# Editing an antibody Fv against a gamma-butyrobetaine hydroxylase-like domain

The target was a gamma-butyrobetaine hydroxylase-like N-terminal domain-containing protein from Pseudomonadota.

Target sequence: MSLTTPLPARLTVHRQTRVLEIVFEDGASFRIPFELMRVYSPSAEVRGHGPGQETLQTGKREVLIDALEPVGNYAVQPTFSDGHDTGIFTWEYLYFLGAEQDRLWSEYLSRLAKAGANRETPVPQQGAGGTGGCGHGARHDH

Starting Fv, with heavy and light chains each numbered sequentially: VH: EVQLVQSGAEVKKPGESLRISCKGSGYTFEGYLISWVRQMPGKGLEWMGRIFAYISSTNYSPSFQGHVTLSADKSISTAYLQWSSLKASDTAIYYCARIAEYYAGAFDSWGQGTLVTVSS VL: DIQMTQSPSSLSASVGDRVTITCRASQSIKKFLNWYQQKPGKAPKLLIYAASKLLSGVPSRFSGRLSGTDFTLTISSLQPEDFATYYCQQVYDVLSTFGQGTKVEIK

Predicted structure:
């Protein structure tokens, strides 16, 4: 027997706490941080086209969702306060983010640490496996 | 590299069961939707349905609802298309394809296709 | 569900010709329309997504445009490798649908 697509019963953007609340008709309920959504946005800017092409997102701690547009009957397209609007979040992907958020967050923090980056300071985009430490943002010349 | 590799061609008789497979590699399989598409000989593309392997949730085209079953085993990154009782009209090439949200829901990677021939 | 009416069903053209293929949606699908190319014996290949965005590696002679519910694929200067069948697809609704296809034959 196939499961049906999880449908949202309620979807609330909480700007003050920076979370998207989603309650599914099957009873699952999640509070998904805007930052988690932004750094795992299902967009080419973030995920690339294959393994090793993911772009580490930095400096997104304060990001907000400014708008949330429906896509048909199966997804939403947020506009983030940093101008990112290319991610289409299906109900299935929101379920995945909600259910796996602790694991995904730990993986993201590990990637930040390995790159010498953080959640507060944006770093220019680099090739696969790069860090924010290449000459684009160097601060040693004050 | 993203790849979808399908099981080989099948020759079956009406009334027989069949399950064909689509194995994904080079990406997080259970984080993407997989669609199945039928192409009958000399005809166009027909969307059959889609599956999300993380929770095995499905949507079917009305034309295929009740005739086929979509399933997945995320532990081996594999999606399945299954018939409990094949008909001669099921003779076609069947494709699996990955739905890429970052291409606005376009199907960015396709399997090579599986030819299913159903005849007496 | 959303019907995609694709035209023409086939056409013949010479190398260098400008070719236009049209899809009309039965209702608004915003920009959620894709174009695929399929050569004989091969799986379809994505050319254009979101009505007008070229996939990386697709030649610039391909372009997509939308006006309301009318969508066009244009090949500005047809090349020998462009003879194939082209399909539009809407992905606005969870129940996706394809157009019937347009076979492009080179004279």
């Amino acid at each position: 027997m196939s499961l049906t697509t999880p449908l949202p019963a309620r979807l609330t953007v909480h700007r003050q706490t920076r979370v998207l609340e989603i309650v599914f008709e099957d009873g699952a309920s999640f509070r998904i941080p805007f930052e988690l959504m932004r750094v795992y946005s299902p967009s080419a800017e973030v995920r690339g086209h294959g393994p090793g092409q993911e772009t580490l997102q930095t400096g997104k701690r304060e990001v907000l969702i400014d708008a949330l547009e429906p896509v048909g009957n199966y997804a939403v397209q947020p506009t983030f306060s940093d101008g990112h609007d290319t991610g289409i979040f299906t109900w299935e992907y929101l379920y995945f983010l909600g259910a796996e958020q602790d694991r995904l967050w730990s993986e993201y923090l590990s990637r930040l640490a390995k790159a010498g980056a953080n959640r507060e300071t944006p770093v220019p985009q680099q090739g696969a496996g790069g860090t924010g430490g290449c000459g684009h943002g160097a601060r040693h010349d004050h | 590299e993203v790849q979808l590799v399908q099981s080989g061609a099948e020759v079956k008789k009406p009334g027989e069961s069949l399950r064909i497979s689509c194995k994904g590699s080079g990406y997080t399989f259970e984080g993407y939707l997989i669609s199945w598409v039928r192409q009958m000989p000399g005809k166009g593309l027909e969307w059959m349905g889609r599956i999300f392997a993380y929770i095995s949730s499905t949507n079917y085209s009305p034309s295929f609802q009740g005739h086929v079953t979509l399933s997945a085993d995320k532990s081996i990154s594999t999606a399945y298309l299954q018939w409990s009782s094949l008909k001669a009209s099921d003779t076609a090439i069947y494709y699996c394809a990955r739905i890429a949200e970052y291409y606005a829901g376009a199907f960015d990677s396709w399997g090579q296709g599986t030819l299913v021939t159903v005849s007496s | 569900d959303i019907q995609m009416t694709q035209s023409p069903s086939s056409l013949s053209a010479s190398v260098g010709d400008r070719v236009t293929i049209t899809c009309r949606a039965s209702q608004s699908i915003k920009k959620f329309l894709n174009w695929y190319q399929q050569k004989p014996g091969k799986a379809p290949k994505l050319l254009i997504y979101a009505a007008s965005k070229l996939l990386s590696g697709v030649p610039s002679r391909f372009s997509g445009r939308l006006s309301g519910t009318d969508f066009t694929l244009t090949i500005s200067s047809l090349q020998p490798e462009d003879f194939a069948t082209y399909y539009c697809q809407q992905v606005y609704d969870v129940l996706s649908t394809f157009g019937q296809g347009t076979k492009v034959e080179i004279k």

All structures and binding outcomes here are computer predictions, not measurements.

## Heavy Y102F + Y103H

In CDR-H3, heavy Tyr102 lay against the target's Ser43 and Arg47 and shared a backbone hydrogen bond with its Pro42. Heavy Tyr103 rested on the target's His49 and hydrogen-bonded to it.

Computed binding went down, and the variant could not be placed reliably on the target. Removing a hydroxyl at one position and shortening the ring at the next may have loosened the loop's fit, but the two effects could not be separated.

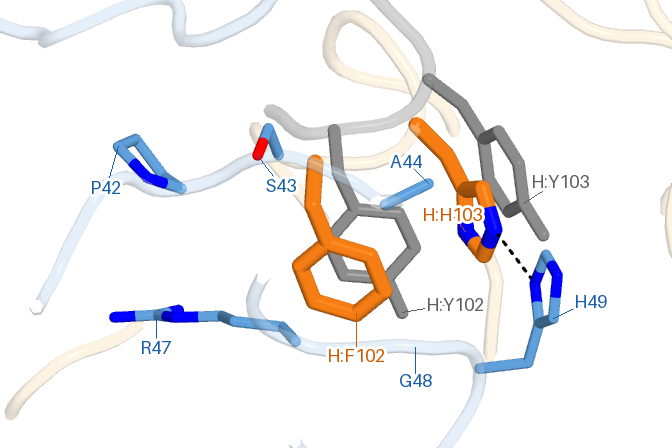
Heavy Y102F + Y103H near the target's Pro42, Ser43, Arg47 and His49, with old side chains gray, new ones orange and target residues blue. Throughout, dashed lines are the polar contacts of just the one model drawn; the text counts only contacts that most of the models share.

## Heavy Y102E

This variant changed only heavy Tyr102, swapping the ring beside the target's Ser43 and Arg47 for a carboxylate.

The edit was expected to reduce affinity sharply, and no dependable pose emerged. A nearby arginine evidently did not guarantee a useful salt bridge. One possibility is that a second acid next to heavy Glu101 was too costly to strip of water.

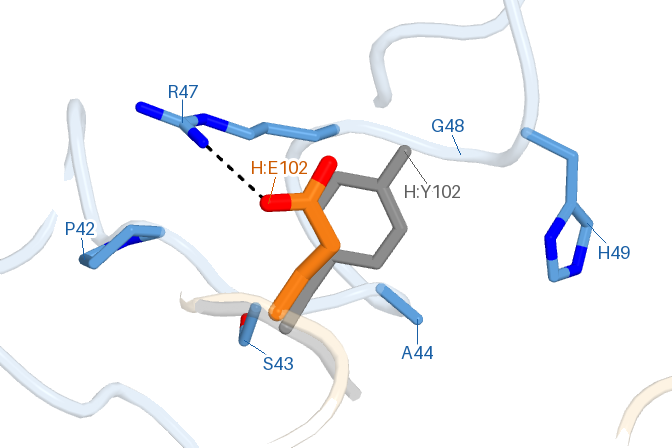
Heavy Y102E with the target's Pro42, Ser43, Arg47 and His49.

## Heavy S57A + light F32Y

Heavy Ser57, in CDR-H2, only grazed the target's Leu3 to Pro6 stretch and Glu92. Light Phe32, in CDR-L1, sat against the target's Val71 and Ile88.

Computed binding fell steeply, leaving the pose uncertain. A new hydroxyl may have suited that hydrophobic patch poorly, or the serine's hydroxyl may have mattered more than its faint contacts implied.

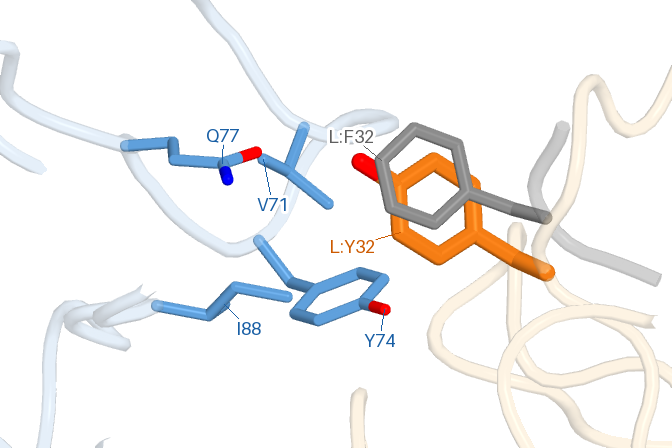
Light F32Y with the target's Val71, Tyr74, Gln77 and Ile88.

## Heavy G26R + I55N

Heavy Gly26, in CDR-H1, brushed the target's Pro51, while heavy Ile55, in CDR-H2, nestled against the target's Pro6 and Tyr95.

The pair was expected to reduce affinity greatly and gave no trustworthy structure. A polar asparagine is a poor substitute for isoleucine between two rings, although replacing a flexible glycine could also have strained CDR-H1.

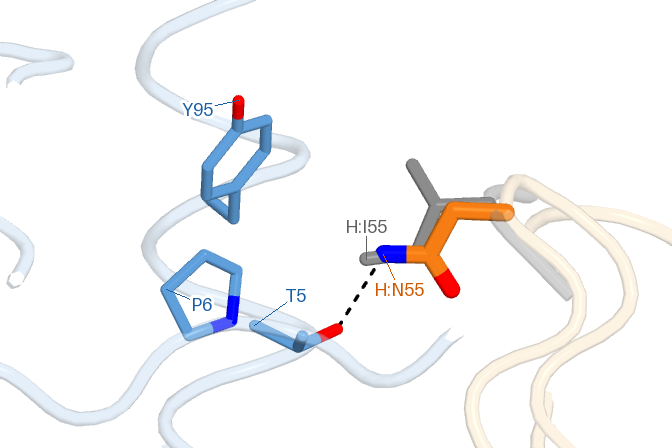
Heavy I55N with the target's Thr5, Pro6 and Tyr95.

## Heavy I99V + light D93S

Heavy Ile99, at the base of CDR-H3, had no lasting contact with the target. Light Asp93, in CDR-L3, hydrogen-bonded to the target's Asn73.

Computed binding dropped far below that of the working design, still the starting Fv, and the binding mode was unresolved. Serine may have been too short to reach the asparagine, or valine may have supported CDR-H3 less well.

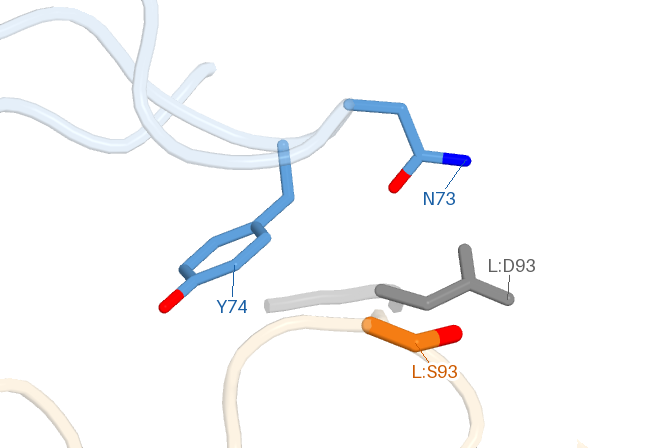
Light D93S with the target's Asn73 and Tyr74.

## Heavy Y32F + F52M

Heavy Tyr32, in CDR-H1, hydrogen-bonded to the target's Arg47. Heavy Phe52, in CDR-H2, leaned on the target's Glu92 and Phe96.

These edits were expected to reduce affinity, and again no pose was convincing. Phenylalanine lacks tyrosine's hydrogen-bonding hydroxyl, and methionine trades a flat ring for a flexible chain. Either could have contributed.

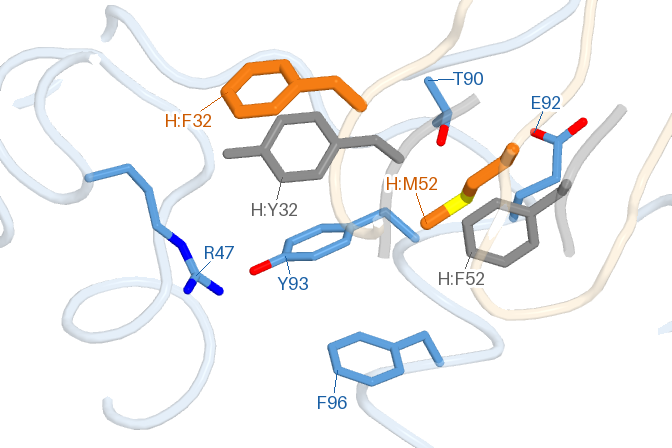
Heavy Y32F + F52M with the target's Arg47, Glu92, Tyr93 and Phe96.

## Heavy G31I + E101Q

Heavy Gly31, in CDR-H1, only just reached the target's Tyr93. Heavy Glu101, in CDR-H3, lay against the target's Pro42.

Computed binding went up greatly, and this variant became the working design. Heavy Ile31 packed against the target's Tyr93 and Phe96, and heavy Gln101 against its Ile88 and Thr90. Heavy Tyr102 now met the target's His49, while heavy Tyr103 lost its hydrogen bond there. Isoleucine probably filled empty space beside aromatic rings, and a neutral amide is easier to bury than a carboxylate. Neither edit was tested alone, so the gain belonged to the pair.

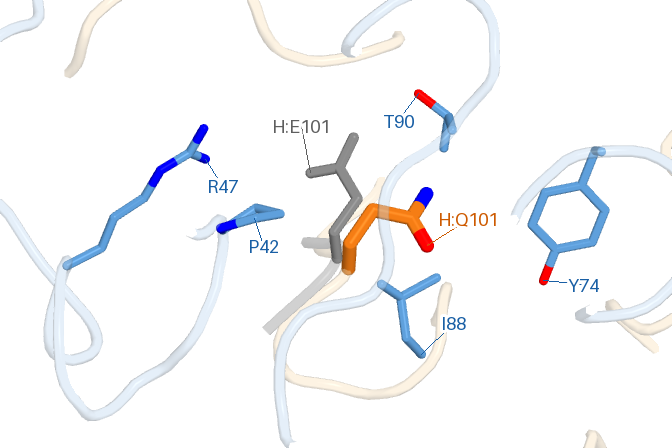
Heavy E101Q with the target's Pro42, Arg47, Ile88 and Thr90.

## Heavy Y27G + F29L

Heavy Tyr27 and Phe29, both in CDR-H1, made no persistent contact with the target.

Their replacement was expected to reduce affinity substantially. The new residues also stayed clear of the target, but the interface shifted. Heavy Tyr32 lost its bond to the target's Arg47, and heavy Phe52 left the target's Phe96. Heavy Gln101 moved from the target's Ile88 toward Pro42 and Tyr93. Aromatics at positions 27 and 29 commonly brace CDR-H1, so the damage was probably indirect.

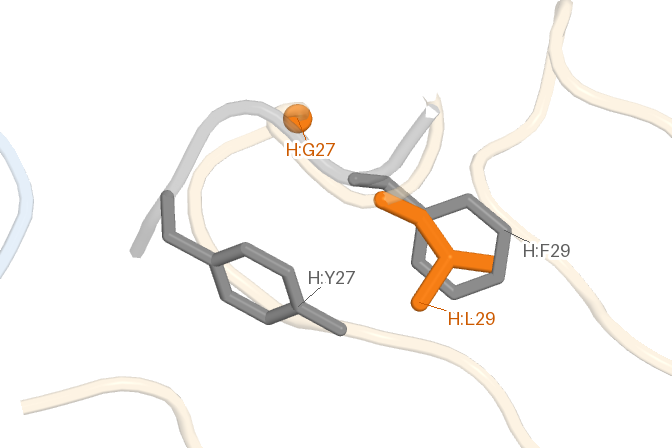
Heavy Y27G + F29L, with the old binder laid onto the new pose and no target residue close enough to draw.

## Heavy Y27D + R50P

Heavy Tyr27 had no regular partner on the target, whereas heavy Arg50, in CDR-H2, formed a salt bridge with the target's Glu92.

Computed binding went down heavily. Neither new residue engaged the target, and the bridge disappeared, as did heavy Tyr32's bond to the target's Arg47. A new salt bridge from heavy Glu30 to the target's Arg103 did not compensate. Besides removing a charge, proline may have distorted its strand, and aspartate may have unsettled CDR-H1.

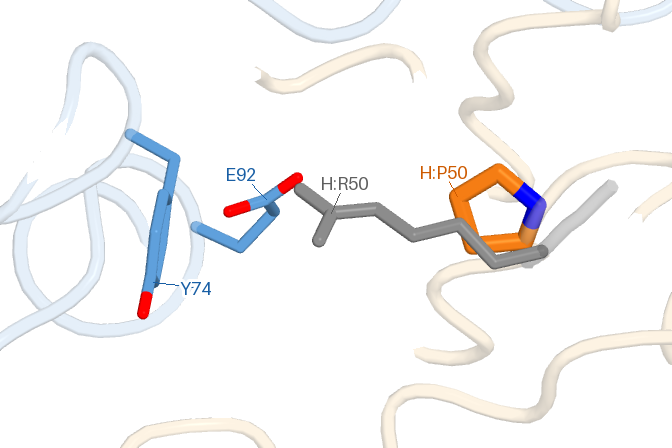
Heavy R50P with the target's Tyr74 and Glu92.

## Heavy T28I + F29L

Neither heavy Thr28 nor Phe29 touched the target consistently.

A large reduction in affinity was expected for this variant. The replacements found no steady partners, and once more heavy Phe52 left the target's Phe96 and heavy Gln101 left its Ile88. Both variants containing F29L showed this shift, which suggested a structural role for Phe29 without proving one.

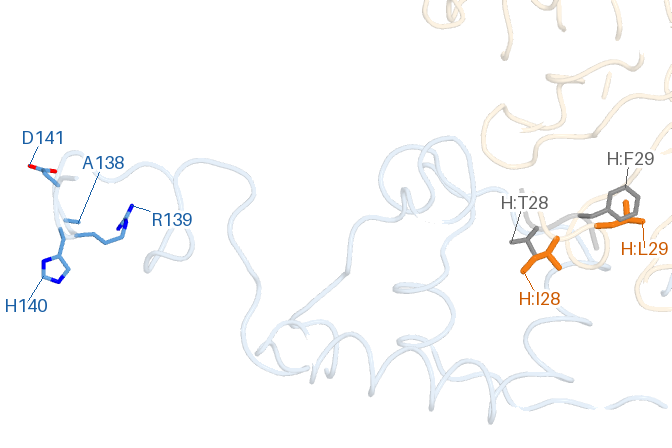
Heavy T28I + F29L with the target's Ala138, Arg139, His140 and Asp141.

## Heavy Y102G + A104Y

In the working design, heavy Tyr102 rested on the target's Ser43 and His49. Heavy Ala104, further along CDR-H3, skimmed the target's Tyr74 and Ile88.

Computed binding went up, and both edits were carried forward. Heavy Gly102 made a backbone hydrogen bond with the target's Pro42, and heavy Tyr104 packed on its Ile88. Heavy Gln101 gained hydrogen bonds to the target's Arg47 and Ile88 backbone, though heavy Tyr32 let go of Arg47. Glycine may have let the loop settle while the new ring covered hydrophobic surface. A ring at 102 was thus dispensable in this setting, hinting that glutamate's earlier trouble involved its charge.

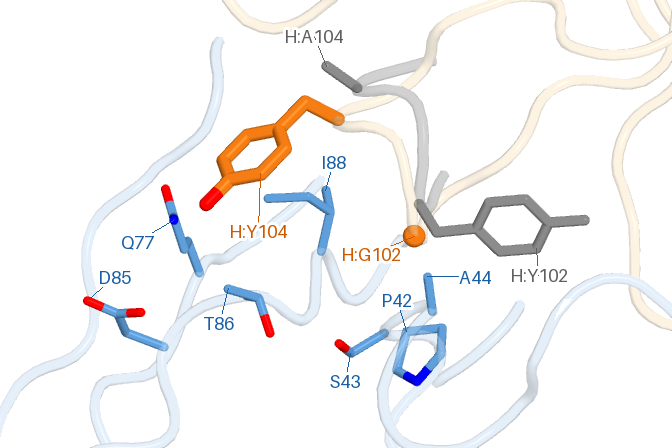
Heavy Y102G + A104Y with the target's Pro42, Ser43, Gln77 and Ile88.

## Heavy I31W + Q101L

Heavy Ile31 sat against the target's Tyr93 and Phe96. Heavy Gln101 touched the target's Pro42 and Thr90 and hydrogen-bonded to its Arg47 and Ile88 backbone.

The combination was expected to reduce affinity. Heavy Trp31 kept the target's Phe96 but left Tyr93 for Arg47 and Glu54. Heavy Leu101 packed on the target's Pro42, Ile88 and Thr90, without glutamine's hydrogen bonds. The tryptophan may have been too large, or the site at 101 may have needed a polar tip.

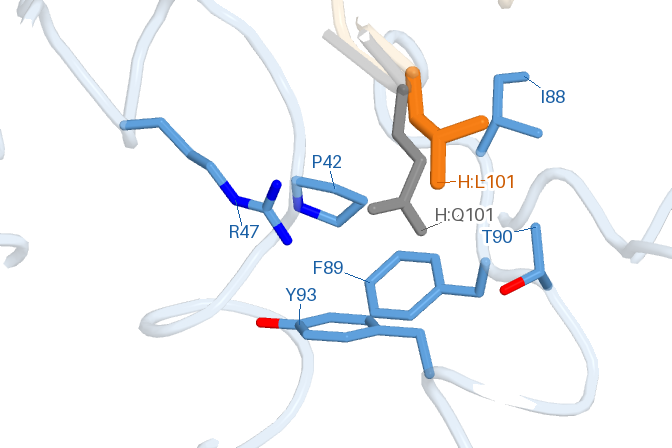
Heavy Q101L with the target's Pro42, Arg47, Ile88 and Thr90.

## Heavy L33A

Heavy Leu33, in CDR-H1, by now made only glancing contact with the target's Thr90 and Glu92.

Trimming it was expected to enhance affinity, and the edit joined the working design. Alanine had no steady contact itself, but heavy Ser57 gained a hydrogen bond to the target's Glu92, and heavy Tyr32 recovered its bond to the target's Arg47. Some contacts were lost, including heavy Phe52's with the target's Phe96. Leucine had plausibly been crowding the glutamate and its polar partners.

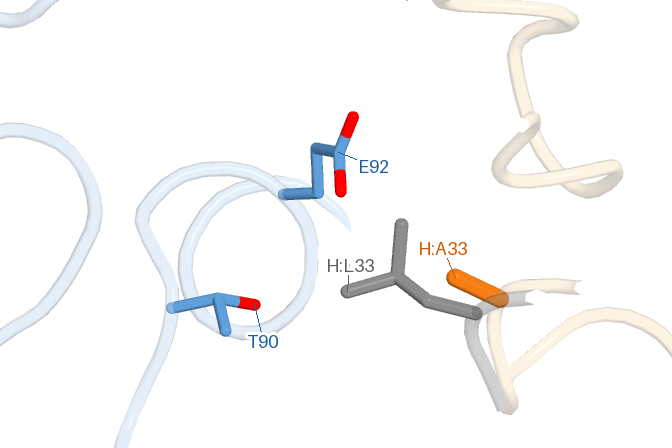
Heavy L33A with the target's Thr90 and Glu92.

## Light Y92F

Light Tyr92, in CDR-L3, lay on the target's Val71 and Gly72.

Computed binding was essentially unchanged, so the working design kept its tyrosine. Phenylalanine held the same contacts, suggesting that the hydroxyl contributed little. New hydrogen bonds from light Asp93 and the light Val94 backbone to the target's Asn73 brought no clear benefit.

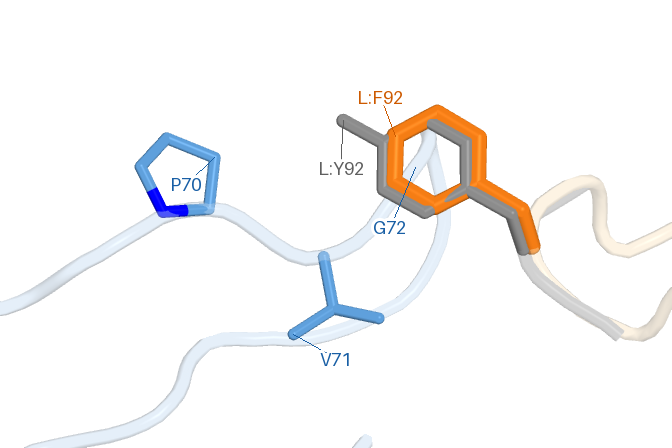
Light Y92F with the target's Pro70, Val71 and Gly72.

## The final design and what the target favored

The best design carried heavy G31I + L33A + E101Q + Y102G + A104Y. Its interface was modelled with confidence, and its computed binding was far above the starting Fv's.

Final sequence: VH: EVQLVQSGAEVKKPGESLRISCKGSGYTFEIYAISWVRQMPGKGLEWMGRIFAYISSTNYSPSFQGHVTLSADKSISTAYLQWSSLKASDTAIYYCARIAQGYYGAFDSWGQGTLVTVSS VL: DIQMTQSPSSLSASVGDRVTITCRASQSIKKFLNWYQQKPGKAPKLLIYAASKLLSGVPSRFSGRLSGTDFTLTISSLQPEDFATYYCQQVYDVLSTFGQGTKVEIK

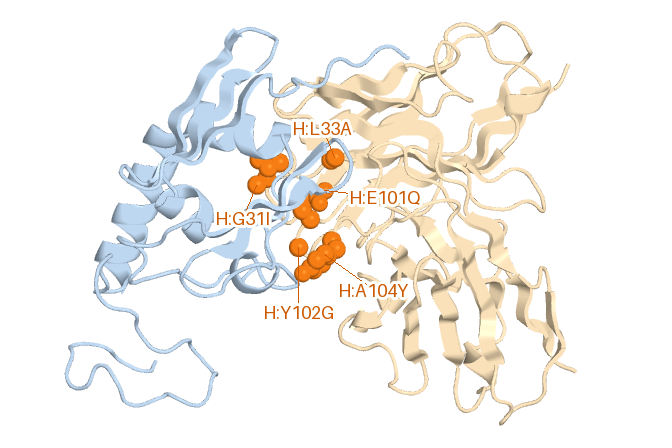
The final complex, with the target pale blue, the binder pale orange and side chains that differ from the start as orange spheres.

The predictions favored hydrophobic cover of the right size: heavy Ile31 on the target's Tyr93 and Phe96, heavy Ile55 on its Pro6 and Tyr95, and heavy Tyr104 and light Phe32 on its Ile88. Heavy Tyr54, never edited, lay along the target's Phe96, Ala99 and Glu100. At light 92, either tyrosine or phenylalanine served.

The target's Glu92 was best met by heavy Arg50 and Ser57, with Phe52 alongside and a small residue at heavy 33. Around the target's Pro42, Arg47 and His49, the favored set was heavy Tyr32, a neutral polar Gln101, a flexible Gly102 and an aromatic Tyr103.

The predictions argued against glutamate at heavy 102. Less directly, since these edits came in pairs, they disfavored an acid at heavy 101, tryptophan at 31 with leucine at 101, added polarity on the hydrophobic patches, and loss of heavy Arg50 or light Asp93. They also favored keeping heavy Tyr27 and Phe29, which seemed to support the interface without being part of it.